Target: HTH cro/C1-type domain-containing protein, from Bacteria

Target sequence: MLDESKKVSAKERGKRLRLIRKMSSLTLDELSSKYNLGISTIKYWECAKSQGLSSKGAKKIVTAMQNEGIQCSYMWLMYGVGLPPQFIDVRFHKGFQNEDCIEQDAYDEEKSIEHEVKFFCEKIIDAVTLTVFDDGMEPFYSAGDGVGGKRLYGSDLTKTVGKNCIIETAERQLLCRRIAQGNGIDNFNLYCINPNTLANPPHLYDVKLLSAAPISRVWKRMV

Starting minibinder sequence: MSIKNVRIIIIIDDDGDLDVIFYFEYGGRYLIAFAYVSGDDVDIEVPSERFRRFVEDFLRRLR

Predicted structure:
Amino acid sequence: MLDESKKVSAKERGKRLRLIRKMSSLTLDELSSKYNLGISTIKYWECAKSQGLSSKGAKKIVTAMQNEGIQCSYMWLMYGVGLPPQFIDVRFHKGFQNEDCIEQDAYDEEKSIEHEVKFFCEKIIDAVTLTVFDDGMEPFYSAGDGVGGKRLYGSDLTKTVGKNCIIETAERQLLCRRIAQGNGIDNFNLYCINPNTLANPPHLYDVKLLSAAPISRVWKRMV
Amino acid sequence: MSIKNVRIIIIIDDDGDLDVIFYFEYGGRYLIAFAYVSGDDVDIEVPSERFRRFVEDFLRRLR
């Protein structure tokens, strides 16, 4: 029997729940519908209303997260002990039940980013990724960073205005820039956000796009 | 002891809110810190207060 007095606070449990849900790429509605949980219940758990995330709820969440490719233990979620949550290769861990087997895989840091990139590409329809190759989007995106998003097309391209995107030009080149409205409904301006960029040209005007993906993921290494 | 092997995942939603996940090594242990950024609001969770400045400094560079 676990000691209730040793649980992390309801507020902290809520933050941890939000984290692993976001890692799984599930919205509140998707988590609710896929795992038959009340959407208000999930909201109350994340916001620490009432008693916060319950022990029964946490067991359901841990199972759901493992099914989504997020290794997360009940002990870390409720007590703050043990290994932190990790992205795992679902091909090797489908139906996994034993946390002890995952410790070696969980510490394979060389593959951690690769696992999340694969997860993103498999989970998101029309996903695109790009390794940033210039300084045009500093300080937020640096050369060597990975970026990812979901492609938008056609009339949906107007939804990209004002956003930093992975852009596929009519010439099938991929680049990472901010999009503004150009002259006419089908033309867009592409900007570097770094005023000191060495990118040349730093701006493109009235470009036609095959697709643009607002960035929803960034993968960075720091040394 | 120093912070080593830092890997960062930033999740950006449709509203521009950020979830920033820091995986790092300290003293031979694998640790996680994370932050939620919404407008001017920043909510940081660290495994020890010694790591708070590191997280705050990174978030400031994003701004």

All structures and binding effects described here are computed, and none has been tested by experiment.

## Candidate 1

Problem: In the starting design, the first reference, binder Tyr23 hydrogen-bonds to the backbone of target Pro85. Tyr30 rests on target Tyr107 and Glu109, and Phe58 on Lys220 and Met222. What does Y23R+Y30T+F58H do?

Solution: Predicted binding is greatly reduced, and the binder cannot be placed reliably. Replacing these aromatic rings with more polar groups probably weakens packing, though no single mutation can be blamed.

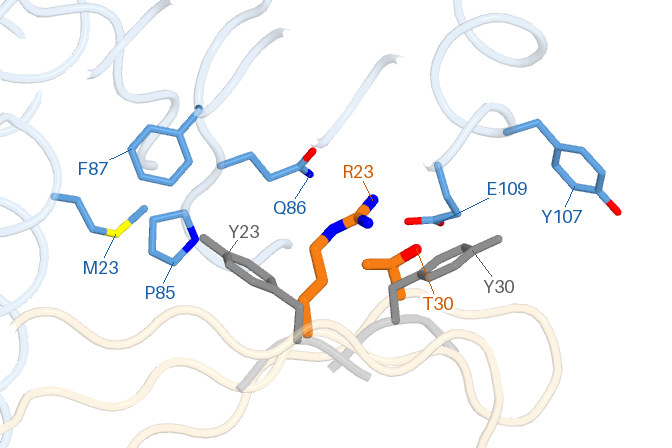
Y23R+Y30T near target Pro85, Tyr107 and Glu109, with old side chains in gray, new ones in orange and target residues in blue. Here and below, any dashes link polar atoms that lie close in one sampled model; the text follows the consensus of the predictions, so the two can differ.

## Candidate 2

Problem: Binder Asn5, in a loop, only grazes target Glu109. How does N5H fare?

Solution: Predicted affinity is essentially unchanged, and the reference stays. His5 finds no lasting partner, suggesting that this position contributes little.

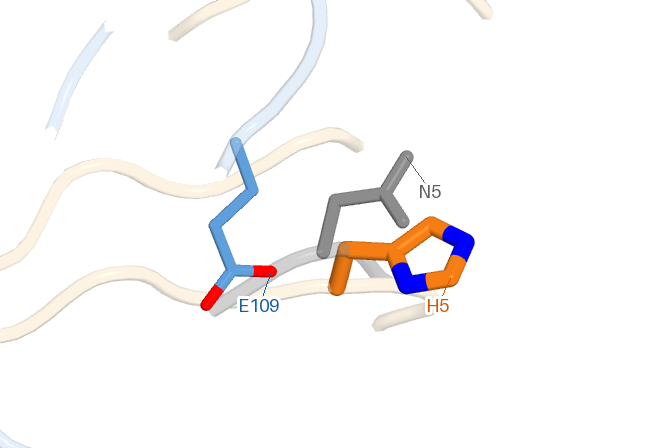
N5H beside target Glu109.

## Candidate 3

Problem: Binder Ile32 lies against target Pro84 and Pro85, and the helix residue Leu62 against target Phe140. What follows from I32V+L62Y?

Solution: The candidate scores below the reference. Val32 keeps Pro84 but loses Pro85, while Tyr62 touches Phe140 and Lys220 and hydrogen-bonds to the Phe140 backbone. Burying a hydroxyl costs it its water partners, which may offset the new bond, but either mutation could be responsible.

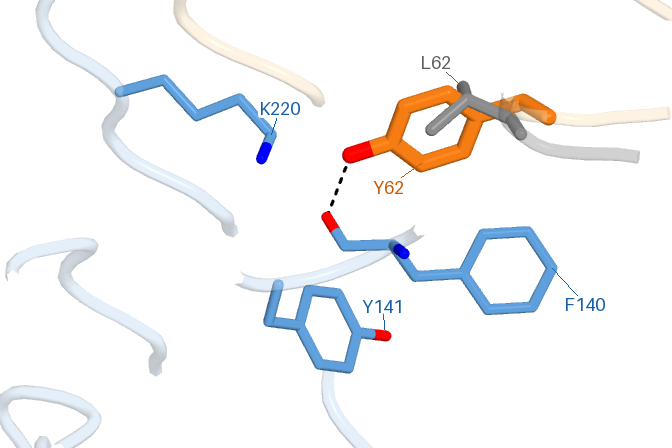
L62Y with target Phe140, Tyr141 and Lys220.

## Candidate 4

Problem: Ile9, on the binder's first strand, nestles among target Phe87, Ile113, Glu116 and Trp219. What is the effect of I9E?

Solution: The predicted effect is strongly negative, and no dependable complex emerges. Glutamate would bring a charge into a largely hydrophobic site, next to the like charge of Glu116, which probably explains the loss.

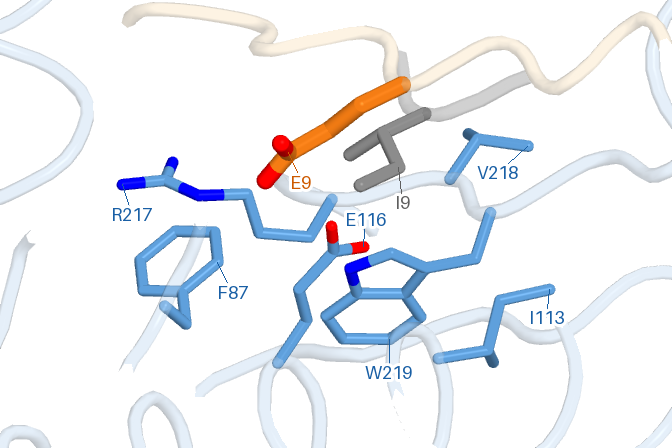
I9E amid target Phe87, Ile113, Glu116 and Trp219.

## Candidate 5

Problem: Binder Ile12 contacts target Phe140 and Ser216, and its backbone hydrogen-bonds to that of Ser216. What happens with I12P?

Solution: Predicted affinity decreases sharply, leaving the binding mode uncertain. Proline has no backbone NH to donate and fits poorly in a strand, so it likely disrupts the pairing between binder and target strands.

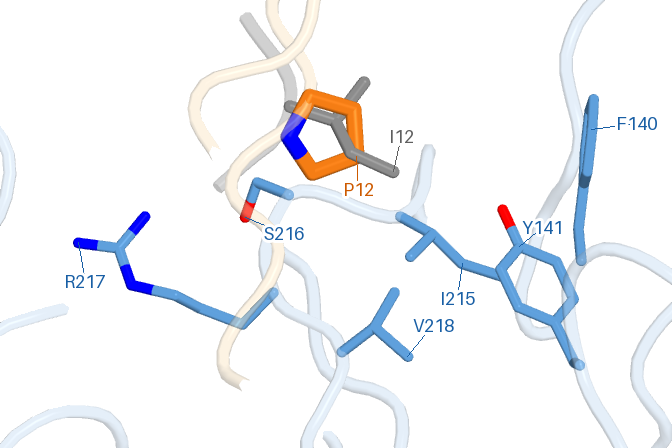
I12P near target Phe140 and Ser216.

## Candidate 6

Problem: Binder Arg7 lies along target Glu109 and Ile113 and hydrogen-bonds to the Glu109 backbone. How does R7S compare?

Solution: It scores about level with the reference and is not kept. Ser7 retains only the Ile113 contact, so the interaction with Glu109 appears dispensable.

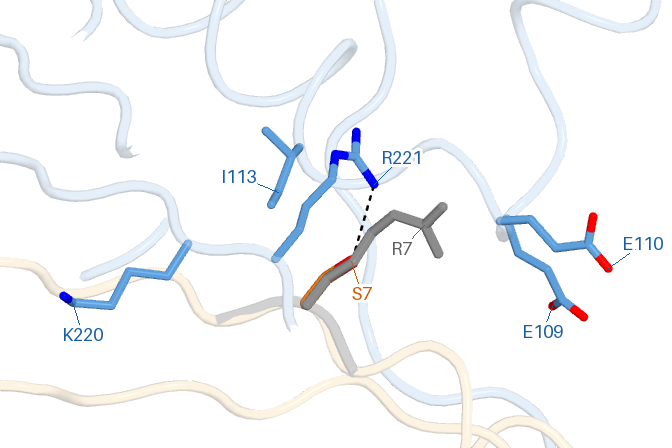
R7S near target Glu109 and Ile113.

## Candidate 7

Problem: Binder Val6 pairs with target Met222, Ile9 occupies the site by Phe87 and Trp219, and Ile11 touches target Lys22 and Arg217. What does V6T+I9Y+I11L do?

Solution: The candidate scores far below the reference and has no trustworthy placement on the target. Tyrosine may be too bulky or polar for position 9, although the other mutations alter the same strand and could contribute.

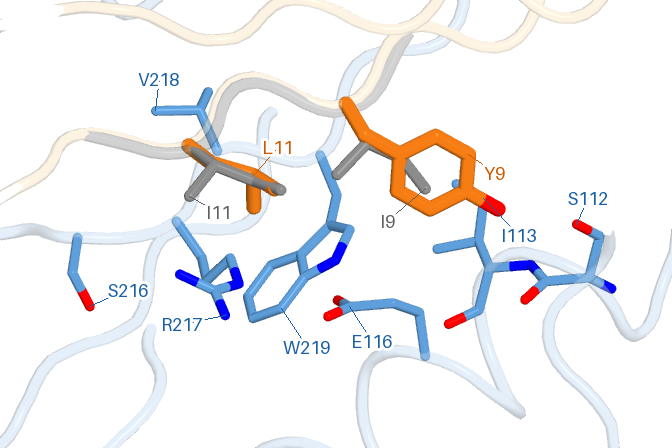
I9Y+I11L laid onto the reference's pose, near target Ile113, Glu116, Arg217 and Trp219.

## Candidate 8

Problem: Binder Ile12 and Leu18, on neighboring strands, both touch target Phe140. What comes of I12M+L18P?

Solution: Predicted binding is reduced. Met12 keeps the backbone bond to target Ser216 and reaches Ile215, but neither it nor Pro18 holds on to Phe140. Uncovering that ring is a plausible cause, as is distortion of the second strand by proline.

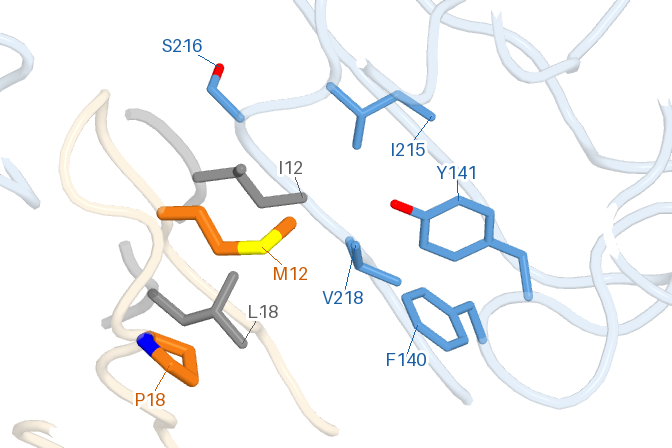
I12M+L18P near target Phe140, Ile215 and Ser216.

## Candidate 9

Problem: Binder Val20 has no lasting contact with the target, while Tyr36 leans on target Arg18. How does V20I+Y36F score?

Solution: Predicted affinity barely moves, so the reference stands. Ile20 stays clear of the target, and Phe36 touches target Lys15 and Leu19 in place of Arg18. One packing arrangement seems to substitute for another, with no evident need for the hydroxyl.

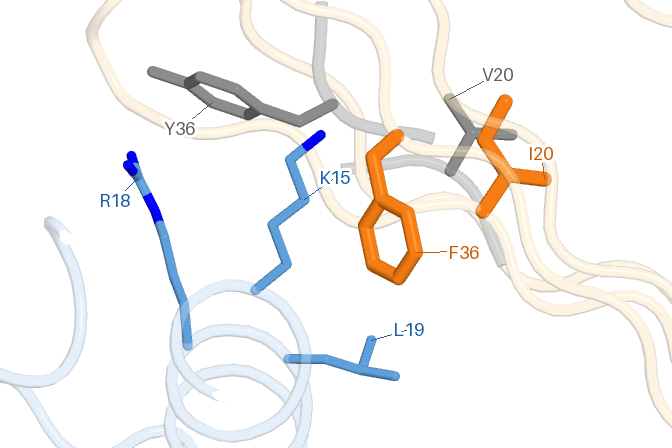
V20I+Y36F with target Lys15, Arg18 and Leu19.

## Candidate 10

Problem: Binder Ile12 and Leu62 share target Phe140, and Asp43 forms a salt bridge with target Lys15. What is the result of I12V+D43E+L62F?

Solution: The predicted effect is negative. The shorter Val12 keeps its backbone bond to target Ser216 but misses Phe140, which Phe62 still touches. Glu43 only brushes Lys15. Either the lost packing or the lost salt bridge could account for the decline.

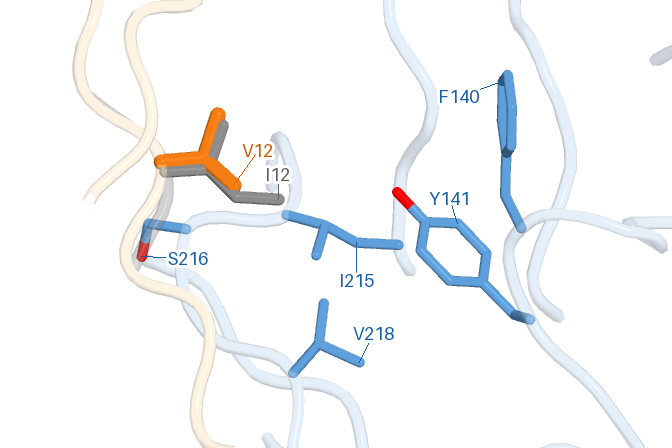
I12V near target Phe140 and Ser216.

## Candidate 11

Problem: Gly16 and Asp17, at the start of the binder's second strand, make no persistent target contact. What does G16D+D17N do?

Solution: Predicted binding is improved, and this becomes the reference. Asp16 just grazes target Lys163, and Asn17 has no partner. Elsewhere, binder Asp14 gains a backbone hydrogen bond to Lys163, Arg7 a salt bridge with target Glu116, and Ile32 contact with target Trp76. The pair may act indirectly by reshaping the adjoining turn.

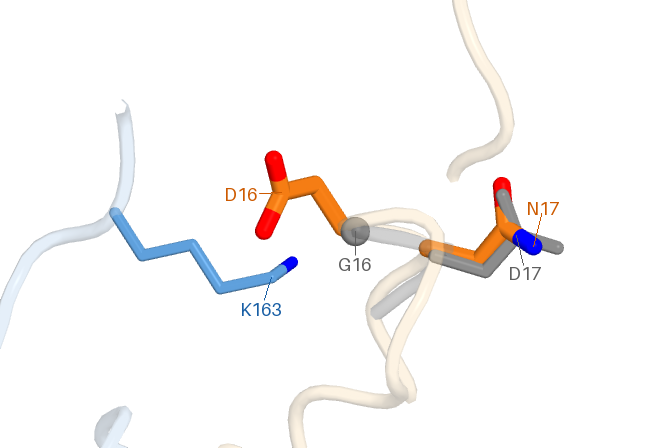
G16D+D17N near target Lys163.

## Candidate 12

Problem: Binder Ile12 now touches target Phe140 and Ile215 while pairing with Ser216. Ile32 meets target Trp76, Pro84 and Pro85, and Phe34 meets Lys15, Arg16 and Leu19. How does I12P+I32L+F34Y fare?

Solution: It scores far below the reference. Leu32 trades Trp76 for Leu19, and Tyr34 hydrogen-bonds to target Arg18. Pro12 still touches Serine 216 but loses the backbone bond, and both it and binder Ile10 lose Phe140. Proline is the likeliest cause, given its effect alone in candidate 5.

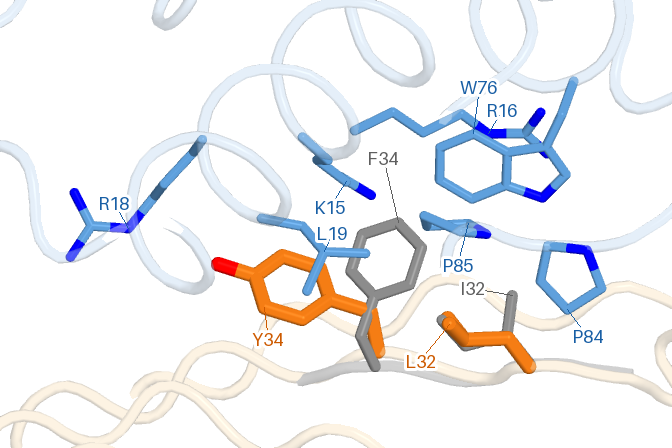
I32L+F34Y among target Arg18, Leu19, Trp76, Pro84 and Pro85.

## Candidate 13

Problem: In the current reference, binder Ile9 sits against target Phe87 and Trp219. What is the effect of I9L?

Solution: Predicted affinity increases, and the mutation is carried forward. Leu9 touches the same rings, while binder Val6 regains its backbone bond to target Met222 and Tyr23 loses its bond to target Pro85. Leucine is as large and hydrophobic as isoleucine but branches farther from the backbone, which may let the strand settle better.

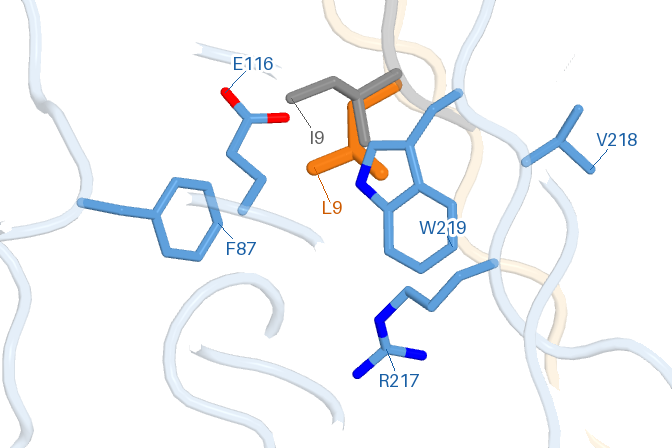
I9L with target Phe87 and Trp219.

## Candidate 14

Problem: Binder Tyr30 covers target Ala106 and Tyr107 and hydrogen-bonds to the latter's backbone. Phe58 rests on target Lys220, and Arg63 just reaches target Pro139. What happens with Y30V+F58L+R63K?

Solution: Predicted binding is greatly reduced. Val30 keeps only its packing on Tyr107, Leu58 shifts to target Met222, and Lys63 has no partner. Binder Ile10, Ile12 and Leu18 all lose target Phe140, suggesting a broader shift at the interface. Candidate 1 also removed the rings at 30 and 58, but neither candidate separates their roles.

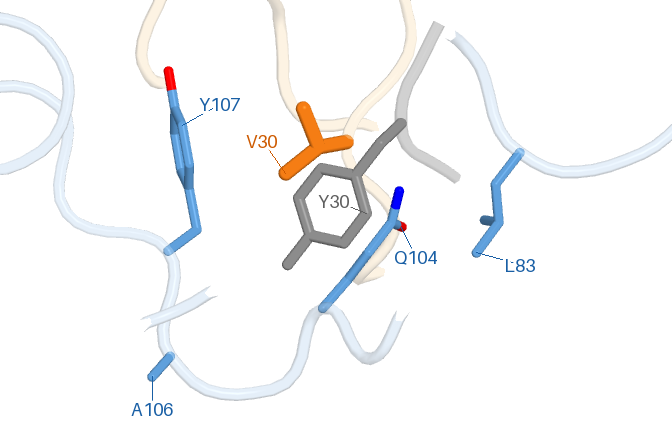
Y30V near target Ala106 and Tyr107.

## Candidate 15

Problem: Binder Ser2 has no stable target contact, and Leu9 lies on target Phe87 and Trp219. How does S2D+L9F compare?

Solution: Predicted affinity decreases. Asp2 remains free of the target, while Phe9 keeps both aromatic partners and adds target Arg217. The rigid, larger ring may fit less comfortably than leucine despite the added contact, though L9F is not tried alone.

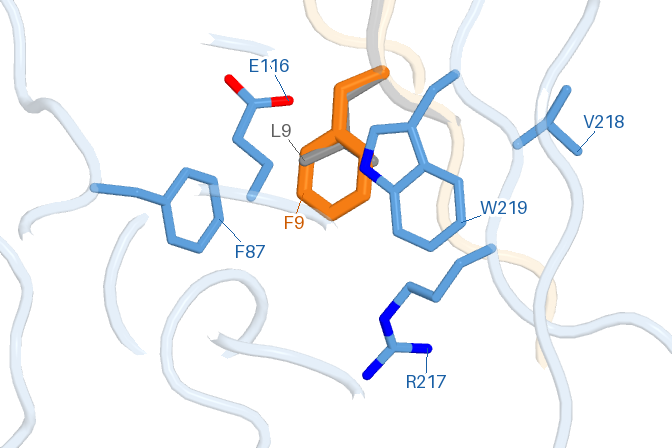
L9F with target Phe87, Arg217 and Trp219.

## Candidate 16

Problem: Phe51, in the binder's helix, does not regularly touch the target. What does F51V do?

Solution: Predicted binding is about the same, and the reference is retained. Val51 also stays off the interface, which probably explains why the smaller side chain is tolerated.

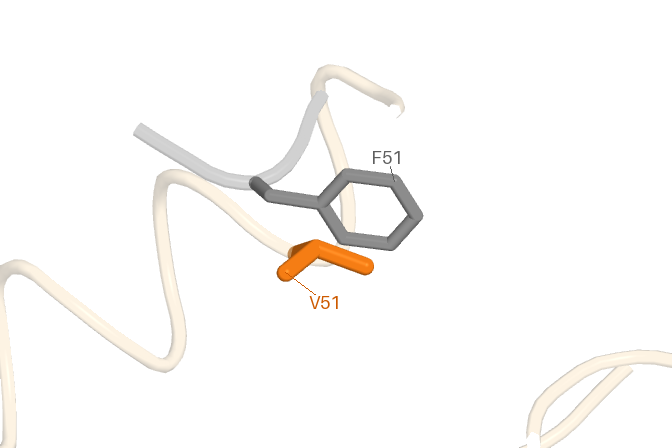
F51V, with no target residue close enough to be drawn.

## Candidate 17

Problem: Binder Ser2 is free of the target, Ile32 contacts target Trp76, Pro84 and Pro85, and Phe34 contacts target Lys15, Arg16 and Leu19. What comes of S2D+I32A+F34M?

Solution: The predicted effect is positive, making this the new reference. Asp2 has no partner, Ala32 keeps only Pro84, and Met34 moves to Trp76. Binder Ile21 gains Pro85, Ile11 gains target Met23, and Asp13 forms a salt bridge with target Lys22. A small residue beside a flexible one may let the sheet reseat itself, but no mutation can be credited individually.

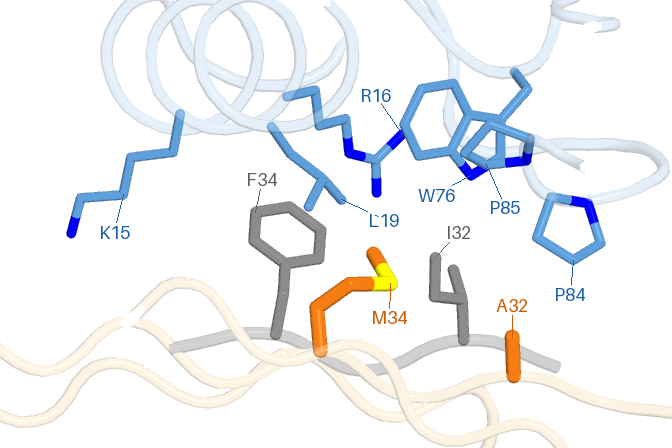
I32A+F34M near target Lys15, Leu19, Trp76, Pro84 and Pro85.

## What the predictions favor

The best design is candidate 17, carrying S2D+I9L+G16D+D17N+I32A+F34M. It scores far above the starting design, and its interface is modeled with confidence.

Final sequence: MDIKNVRILIIIDDDDNLDVIFYFEYGGRYLAAMAYVSGDDVDIEVPSERFRRFVEDFLRRLR

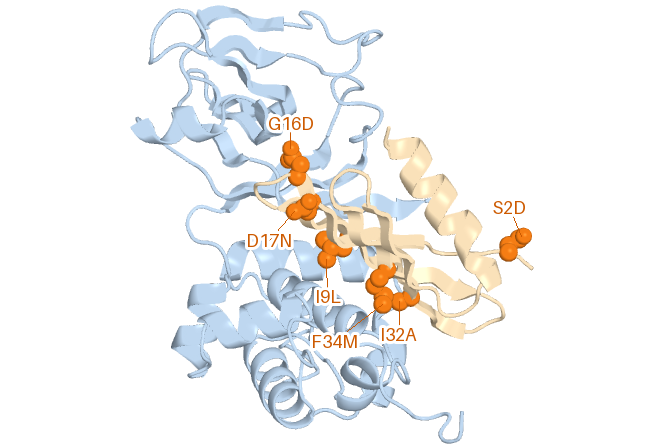
The final complex, with the target in pale blue, the binder in pale orange and side chains that differ from the start as orange spheres.

The predictions favor a binder strand that pairs with the target's own, with binder Val6, Ile8, Ile10 and Ile12 making backbone hydrogen bonds to target Met222, Lys220, Val218 and Ser216. Position 9 suits a medium-sized aliphatic side chain against target Phe87 and Trp219, with leucine the best tried. Target Phe140 is covered by binder Ile10, Ile12, Leu18 and Leu62, and every candidate that loses contacts with it scores lower.

Aromatic residues at binder positions 23, 30 and 58 appear worth keeping, against target Pro84 and Pro85, Tyr107, and Lys220 and Met222 respectively, though the evidence comes from combined mutations. The same caution applies to the preference for Ala32 with Met34 near target Pro84 and Trp76, and for Asp16 with Asn17 near the turn. Binder Asp13, Asp19 and Glu45 complement target Lys22, Arg18 and Arg16, while positions 5, 7, 20, 36 and 51 tolerate the substitutions tried.

The predictions argue most clearly against glutamate at binder position 9 and proline at 12, and more tentatively against aromatic rings at 9 or any replacement at 12 that loses contact with target Phe140.